# Refining a nanobody against a toxin-antitoxin translational repressor

The target is a Bacteroidota protein, the cytotoxic translational repressor of a toxin-antitoxin stability system.

Target sequence: MTAEIYLGEEFKRQFKRLAKKYRSLPADFKVLLQSLEADPIQGADLGNGMHKVRMAIASKGKGKSGGARVIAYHVFATHDHLEITLLTIYDKGELANVSDSYLKSLLAGLL

Starting nanobody: QVQLVESGGGLVQPGGSLRLSCAASGRVSSLFQLNWVRQPPGKGLEWVSGIFFIIDSKTYADSVEGRFTIIRDNDKKMVYLQMTSLKTEDTAVYYCAKGLSDGNVEGLDYEGQGTQVTVSS

Predicted starting complex, target first:
């Protein structure tokens, strides 16, 4: 199985904001991308093709549980090819969870 | 799928300048980082420079820092490598490659023919 990863507009916006706050974020994201290449379907299943993936923020020093969350949307383009769109990223310390309506709005804007 | 095509190589004298181009086509939204790598004659591939697009972060191998500049043109979907103060040891086939790197070539994906740079007096 091959996987291709795309970035949604809200993900890019939130990533830029968080990168100003946490200097390690670009390196932390590269670790996440390598993890997704090895294990494309990971994290808590939220339904509707979405998963909540944990990402450590090294600058915070709190491991994956105290770092960021990334919402990933999965589409099987073919039997052997998965397309993953990263819809958003949030700092667990700033926001405990995201609402279903927010997630649906991100997906609607993508589709 | 993203396709990357290199161009702009040539023959230059030591101290000269040359600008390489990398044209991206296809689903460019999946391209997070573009890298320049090179293969000197009879040697293995080495990483030269990279740009991480989300935050426009540019990095360079120690051997080229201060002499090479990676440049992004989003409107034309082009990335350039501006090379100055060229040395004979810069002679190589240069490739643009997708994938994450902080100074190595492992896992980088390049499919182009490369572009030859020859620095010779």
């Amino acid at each position: 199985m091959t996987a291709e990863i795309y970035l949604g507009e809200e993900f890019k916006r939130q990533f830029k904001r968080l990168a100003k706050k946490y200097r390690s974020l670009p390196a932390d994201f590269k670790v996440l991308l390598q993890s997704l290449e090895a294990d494309p379907i990971q994290g808590a299943d939220l339904g509707n093709g979405m998963h909540k993936v944990r990402m450590a923020i090294a600058s915070k020093g709190k491991g994956k549980s105290g770092g960021a969350r990334v919402i990933a949307y999965h589409v099987f383009a073919t039997h052997d090819h998965l397309e993953i769109t990263l819809l958003t990223i949030y700092d667990k310390g700033e926001l405990a969870n995201v609402s279903d309506s927010y997630l649906k709005s991100l997906l609607a804007g993508l589709l | 799928q993203v396709q990357l095509v290199e161009s702009g190589g040539g023959l230059v004298q030591p101290g000269g300048s040359l600008r390489l181009s990398c044209a991206a086509s296809g689903r460019v939204s999946s391209l997070f980082q573009l890298n320049w790598v090179r293969q000197p004659p009879g040697k293995g591939l080495e990483w030269v420079s990279g740009i991480f697009f989300i935050i426009d972060s540019k990095t360079y191998a120690d051997s080229v820092e201060g002499r090479f500049t990676i440049i992004r043109d989003n409107d034309k979907k082009m990335v350039y490598l501006q090379m100055t103060s060229l040395k004979t040891e810069d002679t190589a086939v240069y490739y643009c490659a997708k994938g994450l790197s902080d100074g190595n070539v492992e896992g980088l994906d390049y499919e182009g023919q490369g572009t030859q740079v020859t620095v010779s007096s």

All structures and binding effects here are computed predictions, not experimental measurements. Numbering is sequential along each chain and follows no antibody scheme.

The site joins target strands (Glu4 through Leu7, and Glu83) to a helical surface (Phe15, Pro26, Phe29, Lys30 and Leu33). Binder Phe32, Phe52, Ile54, Ile55 and Leu100 cover its hydrophobic parts. Binder Arg27 forms salt bridges with target Glu4 and Glu83, as does binder Asp102 with target Lys30.

Every replacement is in the binder. Each variant is compared with its parent sequence, the best design so far.

## Ser30 to Gly, Phe52 to Leu, Ile54 to Val, Leu100 to Tyr

For the binder carrying these four replacements, predicted association is disfavored relative to the parent sequence. Glycine removes the hydroxyl of a residue that hydrogen-bonds to target Glu4, and two side chains against target Phe15 and Phe29 shrink. No reliable pose emerges to show which change matters.

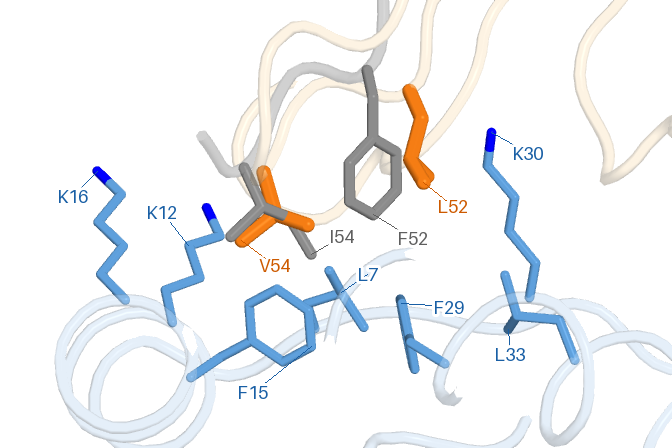
Ile54 to Val and Phe52 to Leu, with old side chains gray, new ones orange, and target residues including Leu7, Phe15 and Phe29 blue. The close-ups each come from a single predicted structure, whose polar contacts are dashed; the text counts only contacts that most of the models share.

## Ser29 to Gly, Phe52 to Arg, Ile55 to Val, Leu100 to Tyr

This combination is predicted to impair binding severely, and its pose is uncertain. Arginine puts a charge where binder Phe52 rests on target Phe15, Pro26 and Phe29. That could be costly, but its effect is not isolated.

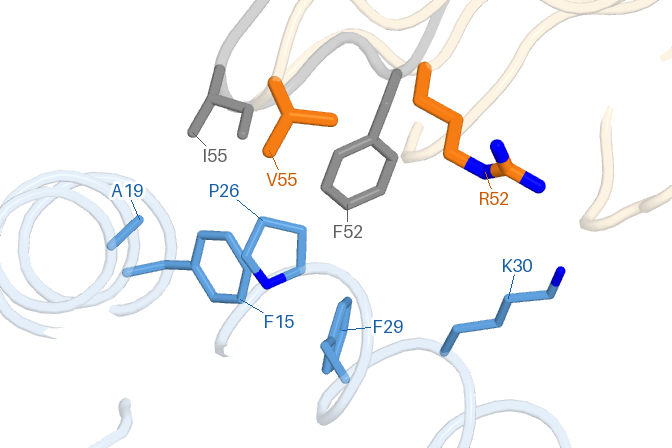
Ile55 to Val and Phe52 to Arg near target Phe15, Pro26 and Phe29.

## Arg27 to Met

Once Arg27 becomes Met, the modelled interaction is about as strong as in the parent sequence, which is retained. The salt bridges and a hydrogen bond to target Tyr6 disappear, and methionine only grazes the strand. Binder Leu100 gains a backbone hydrogen bond to target Lys30. Arginine's charge appears dispensable here.

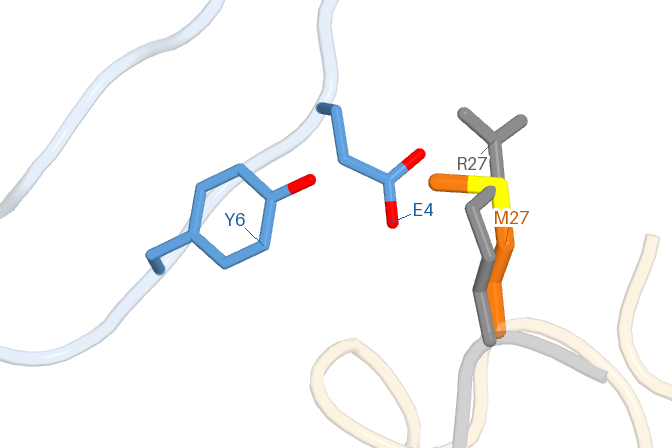
Arg27 to Met near target Glu4 and Tyr6, with the old binder overlaid on the new pose.

## Ser30 to Gly, Phe32 to Leu, Phe52 to Leu, Ile54 to Val

When you put these replacements into the binder, predicted affinity holds, and the parent sequence stays. Binder Leu32 keeps phenylalanine's contacts with target Ile5, Leu7 and Leu33, suggesting that a ring is unnecessary. The hydrogen bond from position 30 is lost, and binder Leu52 and Val54 remain engaged but no longer reach target Phe29.

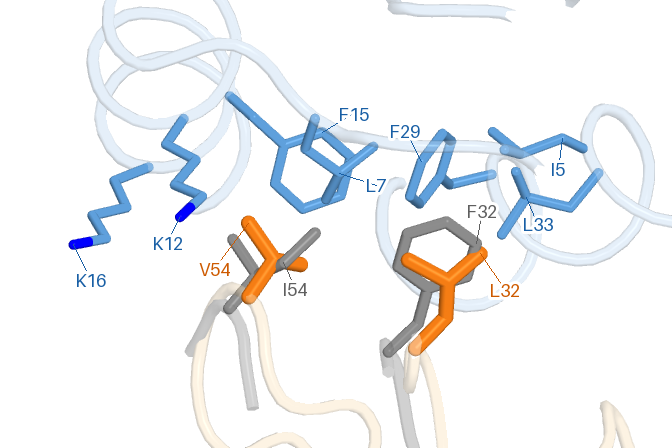
Ile54 to Val and Phe32 to Leu near target Ile5, Leu7, Phe15 and Leu33.

## Ile55 to Val

With Ile55 to Val, predicted association is favored over the parent sequence. Valine still touches target Phe15 and Pro26, while binder Phe52 gains target Leu33 and binder Ile54 gains target Phe11. Trimming one carbon may let these neighbors settle more closely. This variant becomes the parent sequence.

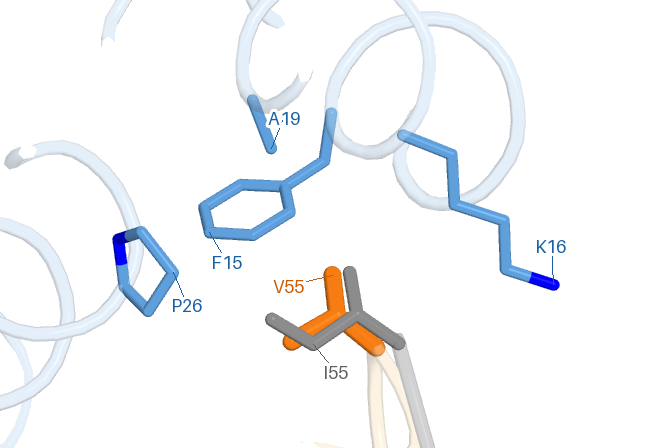
Ile55 to Val near target Phe15, Lys16, Ala19 and Pro26.

## Leu100 to Tyr

Leu100 to Tyr is expected to impair binding greatly. Leucine lies against target Lys30, Leu33 and Gln34, whereas the variant cannot be placed reliably. The larger ring may fit poorly alongside this parent's other side chains.

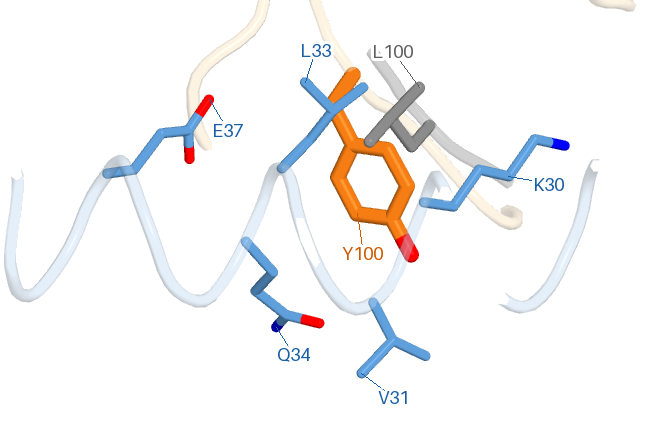
Leu100 to Tyr near target Lys30, Leu33, Gln34 and Glu37.

## Ser101 to Phe

Once Ser101 becomes Phe, the modelled interaction is badly undermined. Serine's backbone hydrogen bond to target Lys30 goes, as does the salt bridge from binder Asp102. Phenylalanine finds no lasting partner, so its bulk may disturb the loop without any compensation.

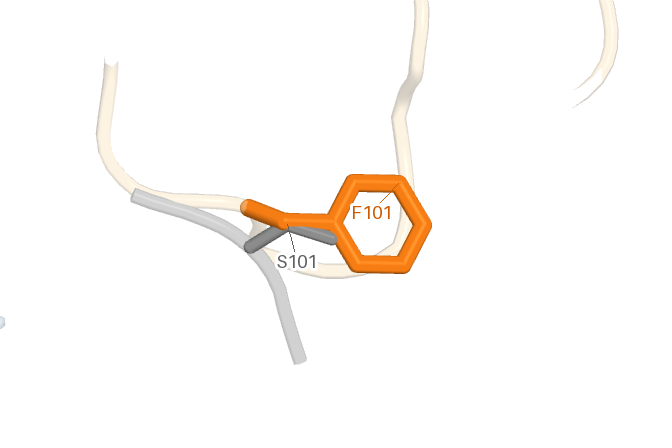
Ser101 to Phe, with no target residue close enough to draw.

## Ser30 to Thr, Ile54 to Leu, Leu100 to Thr, Asp102 to Ala

When you introduce this set, predicted affinity falls sharply. Alanine cannot form a salt bridge with target Lys30, and threonine at 100 offers target Leu33 less hydrophobic surface. Without a dependable pose, these remain only possible causes.

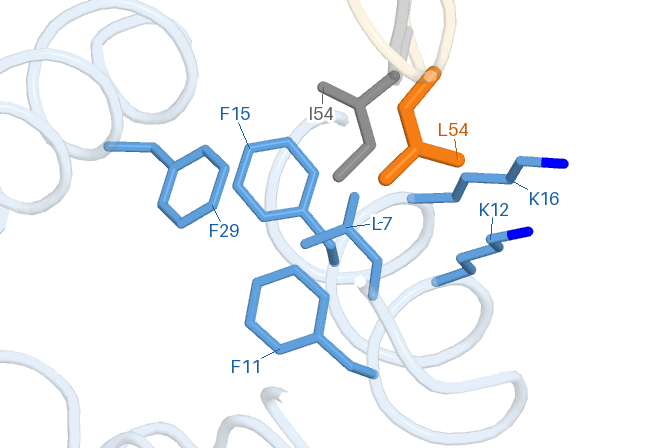
Ile54 to Leu near target Leu7, Phe11, Phe15 and Phe29.

## Arg27 to Trp

For the binder carrying Arg27 to Trp, computed association is disfavored. Tryptophan gives up arginine's links to target Glu4, Tyr6 and Glu83, and binder Phe52 loses target Leu33. Since methionine is tolerated, the bulky ring is a likelier cause than the missing charge.

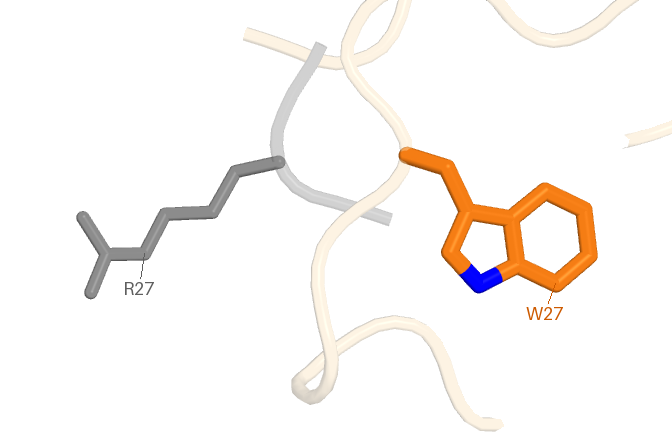
Arg27 to Trp, with the old binder overlaid on the new pose and no target residue close enough to draw.

## Phe32 to Tyr

Phe32 to Tyr is predicted to impair binding. Tyrosine keeps target Leu33 and hydrogen-bonds to target Glu37, but leaves target Ile5 and Leu7. Binder Gln33 also loses its hydrogen bond to target Lys30. The new polar contact apparently cannot repay these losses.

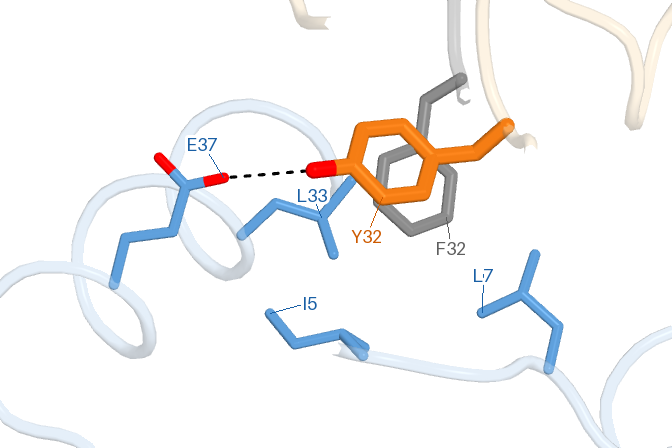
Phe32 to Tyr near target Ile5, Leu7, Leu33 and Glu37.

## Phe32 to Asn, Phe52 to Leu, Ile54 to Met, Ser101 to Asp

Once these replacements are made, the computed interaction is greatly weakened, with no trustworthy pose. Polar asparagine seems ill suited to target Ile5, Leu7 and Leu33, although any of the four changes could contribute.

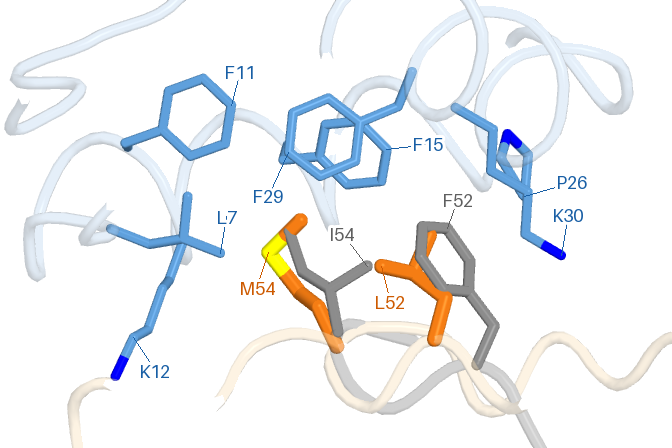
Ile54 to Met and Phe52 to Leu near target Leu7, Phe15, Pro26 and Phe29.

## Phe32 to Leu, Phe52 to Leu, Ser57 to Asp, Leu100 to Tyr

When you put these four into the binder, predicted affinity rises, and the variant becomes the parent sequence. The pose shifts. Binder Leu32 adds target Phe29, while binder Leu52 retains only target Lys30 and Leu33. Binder Asp57 forms a salt bridge with target Lys30 where serine had no stable contact, and binder Tyr100 rests on target Leu33 and Gln34.

Hydrogen bonds also rearrange. Earlier ones from binder Arg27, Ser30 and Gln33 vanish, while binder Ser29 engages target Glu9 and Lys12, and binder Ser30 pairs backbones with target Leu7.

Tyr100 is very damaging alone, so its companions seem to accommodate it, perhaps through the shifted pose. No single replacement can take the credit.

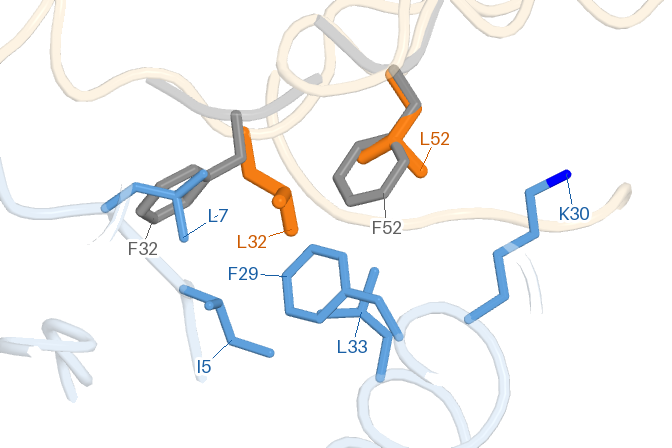
Phe32 to Leu and Phe52 to Leu near target Leu7, Phe29, Lys30 and Leu33, with the old binder overlaid on the new pose.

## Val55 to Lys

With Val55 to Lys, predicted association is strongly disfavored, and the pose becomes uncertain. Valine's partners, target Phe15 and Pro26, are nonpolar and probably accommodate a long, charged side chain poorly.

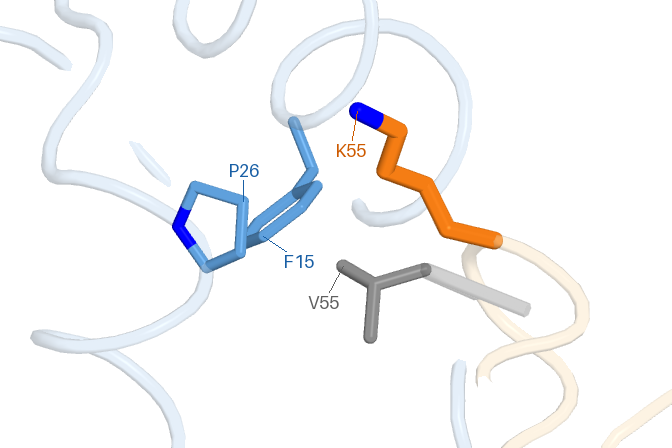
Val55 to Lys near target Phe15 and Pro26.

## Ile54 to Leu

Ile54 to Leu makes essentially no difference to predicted binding. Both isomers touch target Leu7, Phe11, Lys12, Phe15 and Phe29, suggesting that branching matters little. Added contacts from binder Leu52 and Tyr100 bring no clear benefit, and isoleucine stays.

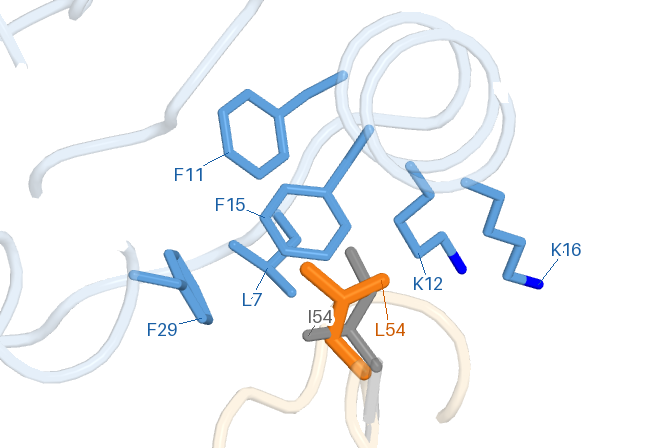
Ile54 to Leu near target Leu7, Phe11, Lys12, Phe15 and Phe29.

## Gln33 to Glu

Once Gln33 becomes Glu, the modelled interaction is strengthened. Glutamine has no persistent partner in the parent sequence, whereas glutamate lies against target Lys30 and forms a salt bridge. Their similar size points to charge as the cause, though the pose also shifts. Binder Arg27 pairs with target Glu83, binder Leu52 and Asp57 reach target Pro26, and the recently gained hydrogen bonds of binder Ser29 and Ser30 disappear. Glu33 is carried forward.

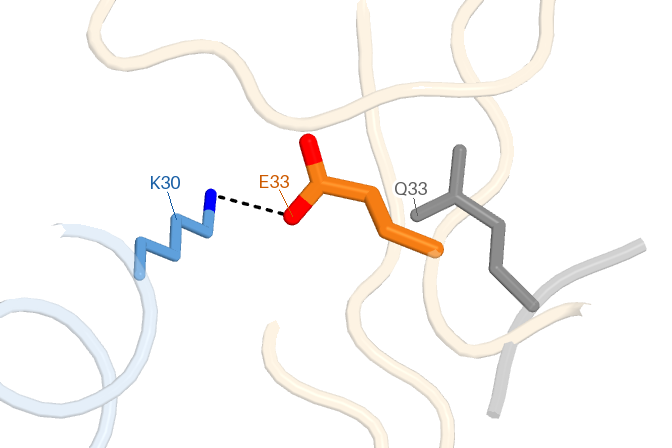
Gln33 to Glu beside target Lys30.

## Ile54 to Val

When you put Ile54 to Val into the binder, predicted affinity holds. Valine keeps target Leu7, Lys12 and Phe15 but misses Phe11, and binder Leu52 loses target Lys30. The patch seems to tolerate a smaller hydrophobic residue, and the parent sequence is kept.

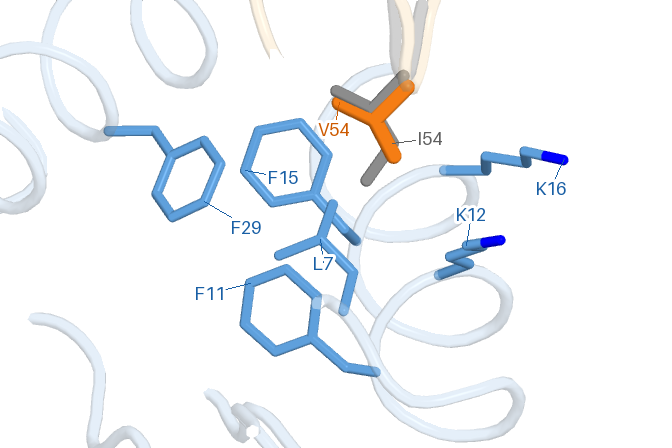
Ile54 to Val near target Leu7, Phe11, Lys12 and Phe15.

## What this target wants from a binder

The best design carries Phe32 to Leu, Gln33 to Glu, Phe52 to Leu, Ile55 to Val, Ser57 to Asp and Leu100 to Tyr. It is predicted to bind far better than the start, with a confidently modelled interface.

Final sequence: QVQLVESGGGLVQPGGSLRLSCAASGRVSSLLELNWVRQPPGKGLEWVSGILFIVDDKTYADSVEGRFTIIRDNDKKMVYLQMTSLKTEDTAVYYCAKGYSDGNVEGLDYEGQGTQVTVSS

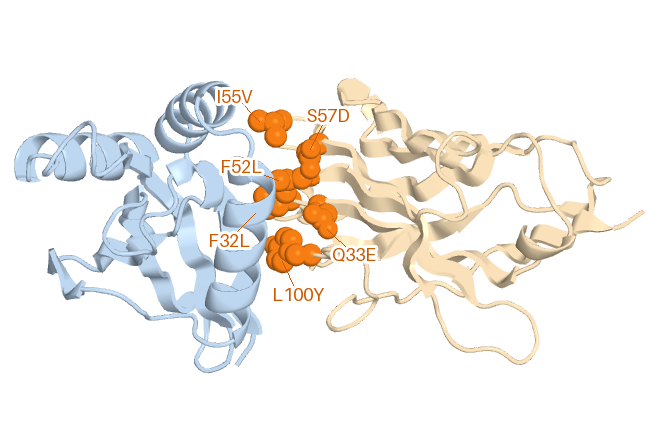
The final complex, with the target pale blue, the binder pale orange and side chains that differ from the start as orange spheres.

The predictions favor a hydrophobic center at binder positions 32, 52, 54 and 55. Leucine serves at 32 against target Ile5, Leu7 and Leu33, and at 52 against target Pro26 and Lys30. Position 54 accepts Ile, Leu or Val, while 55 does best with compact valine beside target Phe15.

Around this center, they favor an acidic partner for target Lys30, supplied by binder Glu33, along with the backbone hydrogen bond from binder Ser101. Binder Tyr100 covers target Leu33, Gln34 and Glu37, but fares well only in designs that also carry Leu32, Leu52 and Asp57.

The predictions argue against tyrosine at 32, lysine at 55, bulky aromatic residues at 27 or 101, and introducing tyrosine at 100 on its own.